Designing a minibinder against a DUF35 domain-containing protein

The target is a DUF35 domain-containing protein from Actinomycetes.

Target sequence: MSEATEPLPGSAKPLPDVDDPLTAPFWAAARESRLVLPRCTHCSYLQWPPEPVCPECRHTGRAWHEFPARGRLWSFAVYHRALDPAFAADVPYAVGLIELDAGRKMYGTMVGDPDALRVGRRVRAVFDPVNEDVTFVRWEVDDPEPAT

Starting binder: GVRVEPEIVERTDSNGRPVPVLVLHIYDDDPVEDLIVPLAEGRSFLLVPLPPEARPGDRVRVNFRAPRSGEEIEVDVTITDDQ

Predicted complex (target, then binder):
């Protein structure tokens, strides 16, 4: 039995394999604060996370395109703290399901005050470098709301 | 109306590690349709990834909009030992 990943000193989360050819363009673009996602070249299905074959039409061709890193919060979950003090710094933990302006949904960790989260709010990506090779795409409520 | 049944399951990530996932079974069966209901469940699922460190006693609050009625739903789930 082997461990999948080990945390680095600057990170409490497992790290992705940024050189995996299935996802490498996403990670390279994240380091440049860009959201880059693949579309199937046959049926235009936006694939995230990508699979070896397109889940819609089973073709293997894909092309990577930059998209606006914006959307709406389709749903969200707030996870409330463990009793163990070692985990207190990571809670509350929030994950959103973001409906991208491009029309598909992706999961992402929400940053900022969990009490500000509401279904339907505008959200934007926050690019979080955890080391020189890995930048995570996280999400936050997009300011400003109209101040009327 | 809308009924939600939570279930915690274990999925396997790409590295073979168990990962807990909260599944919300959404029954949004407002009876507006008038013809054939094939298998008739009107069922939807919402998957909520949980932290790998999730433990019994921890709580998850999930907010979503019911797919047919548009009703905003909030569900609180306490993680248990065996779901």
């Amino acid at each position: 039995m082997s461990e999948a990943t080990e945390p680095l000193p600057g990170s409490a989360k497992p790290l992705p394999d940024v050189d995996d050819p299935l996802t490498a363009p996403f990670w390279a673009a994240a380091r440049e604060s860009r959201l880059v996602l693949p579309r199937c070249t046959h049926c235009s299905y936006l694939q995230w996370p990508p699979e070896p074959v397109c889940p819609e039409c089973r073709h293997t061709g894909r092309a990577w395109h930059e998209f606006p890193a914006r959307g709406r919060l389709w749903s969200f979950a707030v996870y409330h703290r463990a009793l163990d003090p070692a985990f207190a710094a990571d809670v509350p933990y929030a994950v959103g399901l973001i409906e991208l302006d491009a029309g598909r949904k992706m999961y992402g960790t929400m940053v900022g005050d969990p009490d500000a989260l509401r279904v339907g709010r505008r959200v934007r990506a926050v690019f979080d470098p955890v080391n020189e090779d890995v930048t995570f795409v996280r999400w936050e409520v997009d300011d400003p709301e109209p101040a009327t | 109306g809308v009924r939600v049944e939570p279930e915690i399951v274990e999925r396997t990530d790409s590295n073979g590690r168990p990962v807990p996932v909260l599944v919300l079974h959404i029954y949004d069966d407002d009876p507006v349709e008038d013809l054939i209901v094939p298998l008739a469940e009107g069922r939807s699922f919402l998957l909520v990834p949980l932290p790998p460190e999730a433990r019994p006693g921890d709580r998850v609050r999930v907010n979503f909009r019911a797919p047919r009625s548009g009703e905003e739903i909030e569900v609180d789930v306490t993680i248990t030992d065996d779901q």

All structures and binding effects here are computed predictions, not experimental measurements.

1. Predicted affinity for the L46V, R55K variant goes down relative to the reference (the best binder so far, here the starting one). Both are loop positions: Leu46 grazes target Ser75 and Leu97, and Arg55 grazes target Tyr79. The variant has no reliable pose, and such light contacts do little to explain the drop.

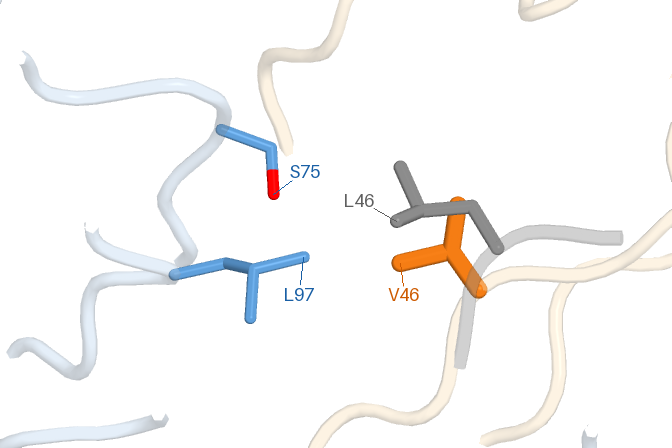
L46V near target Ser75 and Leu97, with the old side chain gray, the new one orange and target residues blue. The close-ups each come from a single predicted structure, whose polar contacts are dashed; a bond that most other predictions lack is treated as absent in the text.

2. D58V with F64S: modelled binding deteriorates sharply, leaving no dependable pose. In the binder's fourth strand, Asp58 lies against target Tyr79 and hydrogen-bonds to it, while Phe64 only brushes target Trp74, Ser75 and Val119. Valine's side chain cannot make that bond, a plausible but untested cause.

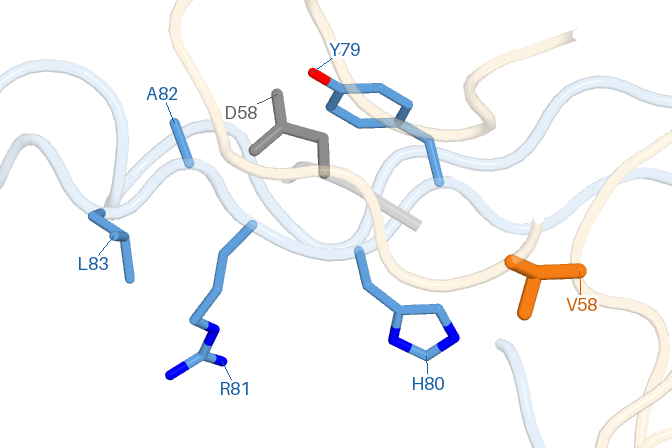
D58V laid onto the earlier pose, near target Tyr79, His80 and Arg81.

3. For N15T with R17L, the computed result is essentially no change, and the reference stays. Binder positions 15, in a loop, and 17, in the second strand, make no lasting target contact before or after, which presumably explains their tolerance.

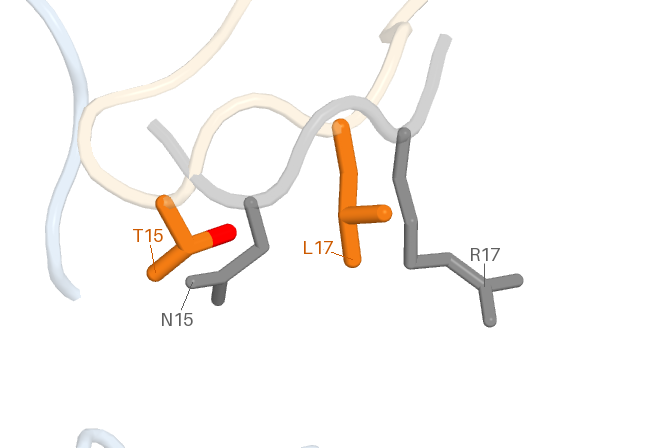
N15T and R17L, with the old binder laid onto the new pose and no target residue close enough to draw.

4. Owing to V48K and R59A, the predicted complex weakens greatly and its pose becomes uncertain. Binder loop residue Val48 skims target Ala77, and Arg59, in the fourth strand, pairs backbone to backbone with target His80. Alanine can still make backbone bonds, so lost strand propensity or the new charge at 48 may matter instead.

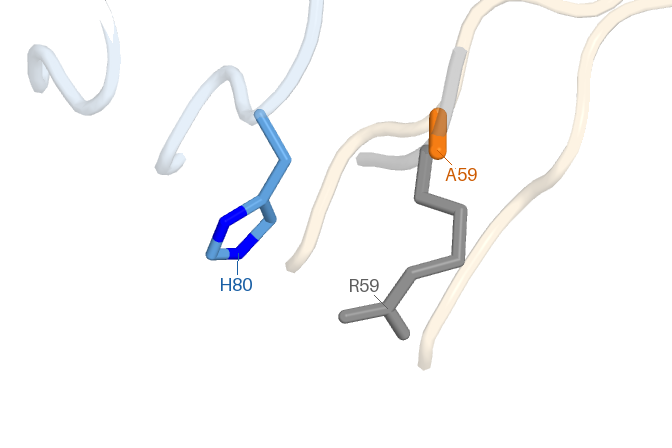
R59A beside target His80.

5. Predicted affinity for the R17L, R61K variant falls steeply, with no trustworthy pose. Leu17 is tolerated in design 3, so suspicion falls on position 61, where the binder's fourth strand hydrogen-bonds to the backbone of target Val78. Lysine keeps both backbone and charge, so that contact leaves the loss unexplained.

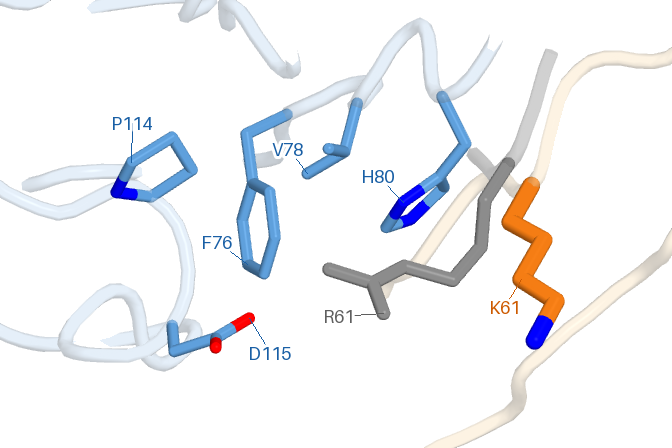
R61K near target Phe76, Val78, His80 and Asp115.

6. L46Y with V62L: modelled binding deteriorates versus the reference. The binder's Leu46 lightly touches target Ser75 and Leu97, and its fourth-strand Val62 rests on target Ala77. Both replacements add bulk and might crowd the target strand, but the variant's pose is too uncertain to tell.

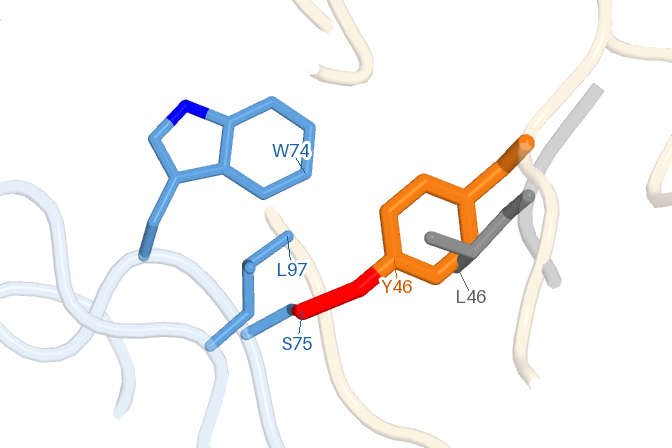
L46Y near target Trp74, Ser75 and Leu97.

7. For A54G with D58E, the computed direction is steeply downward, and no clear pose emerges. Binder loop residue Ala54 and strand residue Asp58 both lean on target Tyr79. Glycine removes a methyl group and loosens the loop, while glutamate's extra length could misplace the hydrogen bond that Asp58 makes.

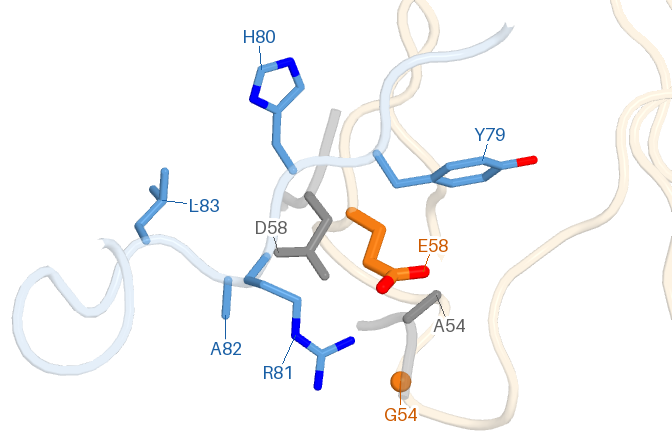
D58E and A54G near target Tyr79, His80 and Arg81.

8. With R17H and V60W, the predicted complex weakens severely and has no settled pose. Binder Arg17 has no regular target contact, whereas Val60, in the fourth strand, nestles against target Tyr79. Tryptophan's double ring is probably too large for that spot.

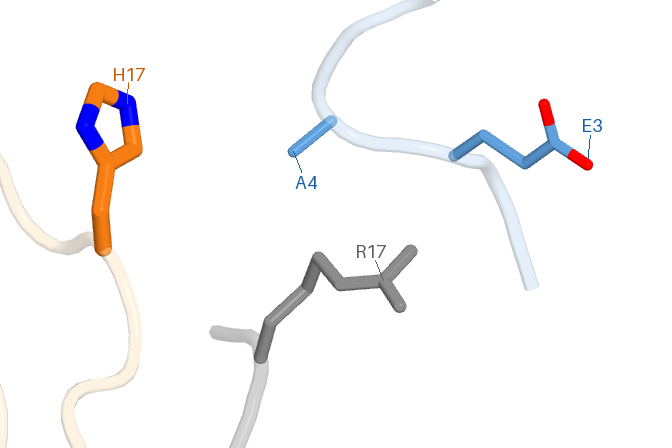
R17H laid onto the earlier pose, near target Glu3 and Ala4.

9. Predicted affinity for the E53K, D58Y variant drops heavily, without a credible pose. One replacement reverses the charge of a binder loop residue touching target Phe87, and the other puts a ring where Asp58 bonds to target Tyr79. Valine, glutamate and tyrosine at 58 all accompany large losses, suggesting a preference for aspartate, although none is tested alone.

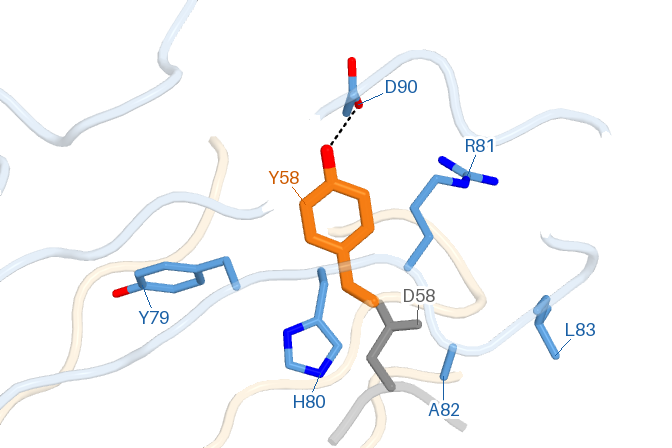
D58Y near target Tyr79, His80, Arg81 and Asp90.

10. N15F with F64S: modelled binding holds about steady, so neither is kept. The pose shifts, with binder Phe15 now reaching target Pro16, Ser64 settling against target Ser75, and Arg65 meeting target Val119. These contacts bring no net benefit, but the tolerance of Ser64 points further toward D58V as the trouble in design 2.

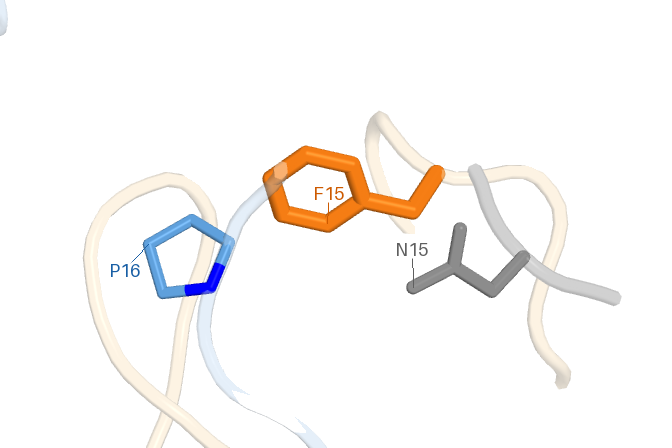
N15F near target Pro16, with the old binder laid onto the new pose.

11. For R59V with N63E, the computed outcome is a large decline, with no reliable pose. Binder Arg59 and Asn63 pair with the backbones of target His80 and Phe76, and Asn63 also rests against Phe76. Backbone pairing alone doesn't explain the loss, though a negative charge beside that aromatic residue could be unwelcome.

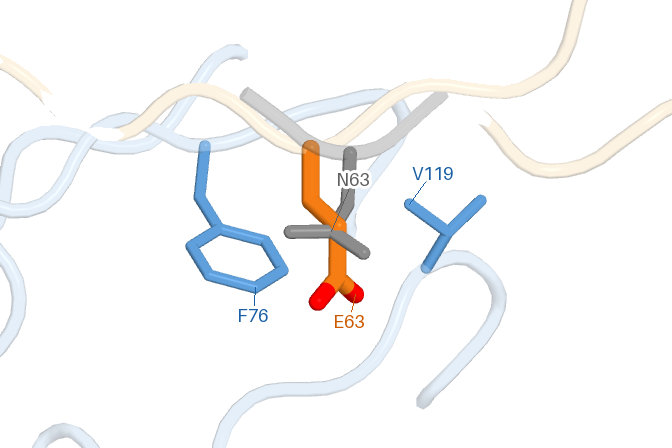
N63E near target Phe76 and Val119.

12. Owing to S44E and V60I, the predicted complex strengthens greatly, and this becomes the reference. Binder loop position 44 goes from no lasting contact to grazing target Pro49 and Tyr107, while Ile60 lies against target Tyr79 as valine did. The bigger change is a shifted pose. The binder's third strand joins in, with Leu35 against target Ser75 and backbone hydrogen bonds from Ile36 to target Tyr107 and from Pro38 to target Tyr79. In exchange, binder Leu47 loses its bond to Tyr107, binder Pro49 leaves that ring, and Pro51 leaves Tyr79. The rearrangement likely accounts for the gain.

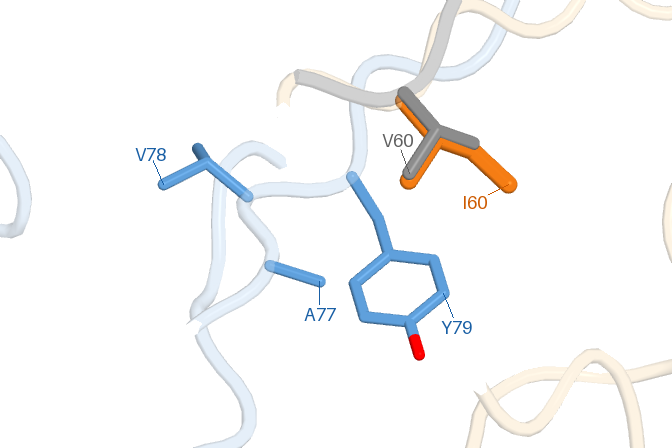
V60I beside target Ala77, Val78 and Tyr79.

13. Predicted affinity for the R59T, I60V variant stays about the same, and the reference is retained. Binder Thr59 keeps the backbone pairing with target His80 but loses arginine's packing there, Val60 still meets target Tyr79, and Pro52 loses its backbone bond to target Arg81. Since valine returns at little apparent cost, S44E may be the more important half of design 12, though R59T clouds the comparison.

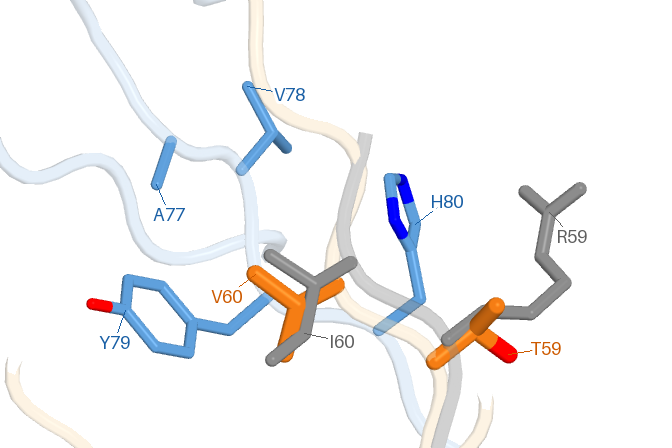
R59T and I60V along target Ala77 to His80.

14. P52Y with N63K: modelled binding is level with the reference, which stands. In a shifted pose, binder loop residue Tyr52 trades proline's backbone bond to target Arg81 for one to Tyr93, and lies against target Arg81, Val91 and Tyr93. Binder Arg55 also reaches Arg81. Lys63 preserves both the pairing and the packing with target Phe76, so asparagine seems dispensable there.

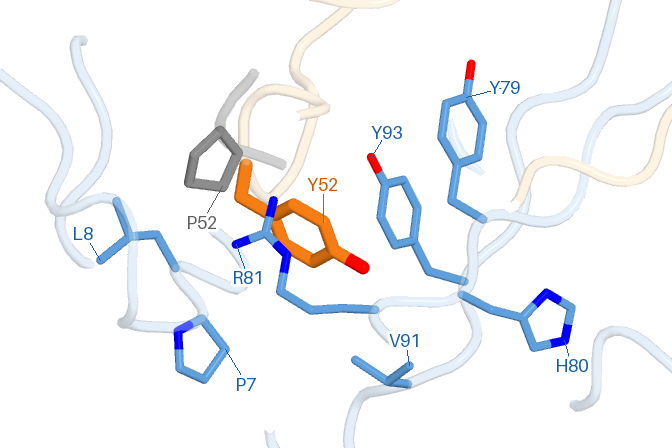
P52Y among target Tyr79, Arg81, Val91 and Tyr93.

15. For F45Q with E72L, computed binding moves downward. Binder loop residue Phe45 sits against target Tyr107, a contact glutamine gives up, while Leu72 in the fifth strand firms up a faint contact with target Val119. As the pose shifts, binder Pro51 regains target Tyr79, but binder Pro49 leaves target Thr109 and Pro52 loses its bond to target Arg81. The lost aromatic contact plausibly outweighs the gains.

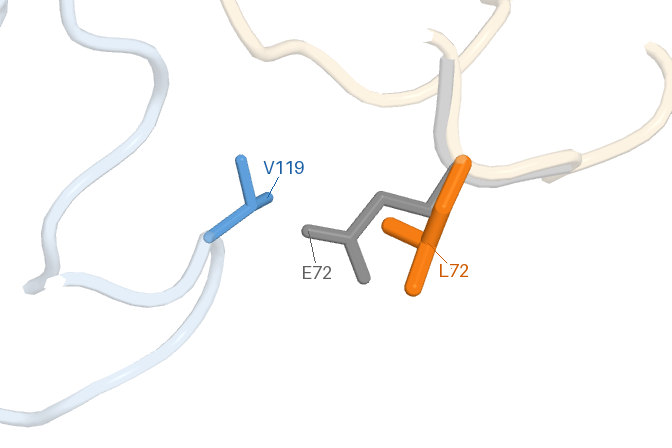
E72L beside target Val119.

16. With R43Y and I60W, the predicted complex weakens drastically and cannot be placed reliably. Binder loop residue Arg43 forms a salt bridge with target Asp20, which neutral tyrosine cannot do. Tryptophan again replaces a compact side chain against target Tyr79, as in design 8, so either replacement could be responsible.

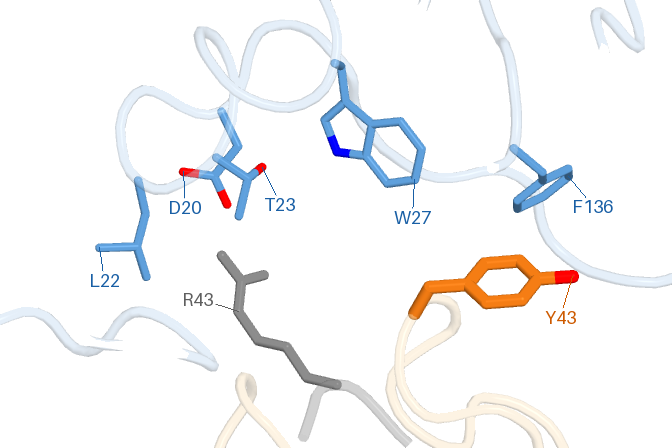
R43Y laid onto the earlier pose, near target Asp20, Leu22, Trp27 and Phe136.

17. Predicted affinity for the P31A, E53P variant goes up, making it the new reference. Binder position 31, in the third strand, stays clear of the target, and loop position 53 only grazes target Arg81 before and after. Contacts don't explain the gain. Alanine may regularize the strand by restoring a backbone NH, or proline may stiffen the loop.

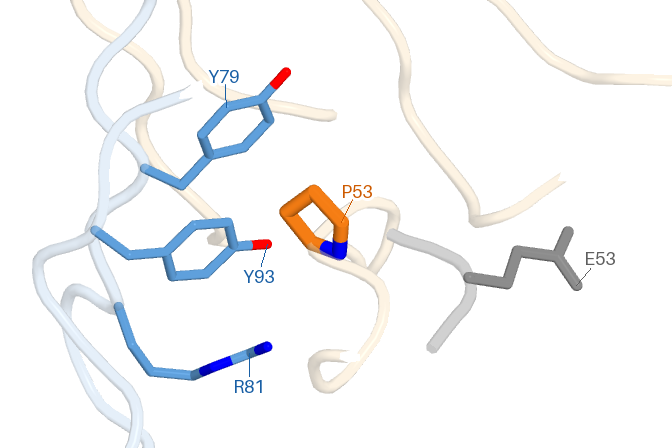
E53P near target Tyr79, Arg81 and Tyr93, with the old binder laid onto the new pose.

18. L50M with P52T: modelled binding holds roughly steady, and neither is adopted. In this binder loop, Met50 reaches target Tyr79 and Tyr93, where leucine has no regular contact. Thr52 turns a glancing contact with target Arg81 into a hydrogen bond, touches target Phe87 and makes a backbone bond to Tyr93. Binder Glu72 also gains packing and a hydrogen bond at target Val119. The added loop flexibility may offset these contacts.

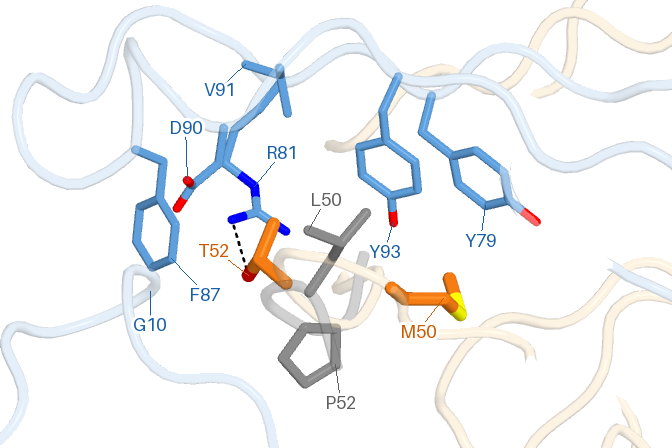
P52T and L50M near target Tyr79, Arg81, Phe87 and Tyr93.

The best binder overall is design 17, carrying P31A, S44E, E53P and V60I. It has a confidently modelled interface and is predicted to bind far better than the starting binder.

Final binder: GVRVEPEIVERTDSNGRPVPVLVLHIYDDDAVEDLIVPLAEGREFLLVPLPPPARPGDRIRVNFRAPRSGEEIEVDVTITDDQ

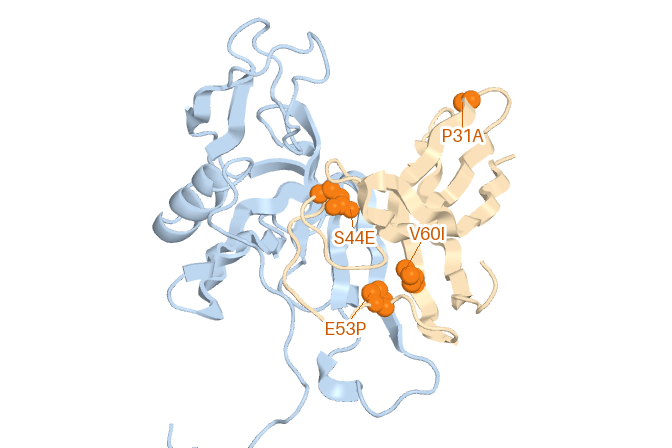
The final complex, with the target pale blue, the binder pale orange and side chains that differ from the start as orange spheres.

The predictions favor a binder that pairs with the target's strand, using the backbones of binder residues 59, 61 and 63 against target His80, Val78 and Phe76. Threonine at 59 and lysine at 63 appear acceptable, while Arg61 is best kept. Position 60 suits isoleucine or valine against target Tyr79, and 58 favors aspartate, which ends up in a salt bridge with target Arg81. Nearby, binder Arg55 bridges to target Asp84, though it sits close to the like charge of Arg81.

The favored pose also has binder Ile36 and Pro38 bonding through their backbones to target Tyr107 and Tyr79, followed by a largely hydrophobic loop. There, Phe45 meets target Tyr107, Leu46 meets target Phe26, Trp27 and Trp48, Leu47 meets target Val95 and Tyr107, and Val48 and Pro49 meet target Phe136. Arg43 supplies a positive charge for target Asp20. Glu44, Ala31 and Pro53 are worth retaining, although they make little or no contact.

Because every replacement comes paired with another, the warnings are inferences. The predictions disfavor tryptophan at 60, replacing Asp58 or Leu46, and removing the ring at 45 or the charge at 43. Extra contacts from binder positions 15, 50 and 52 bring no clear predicted gain.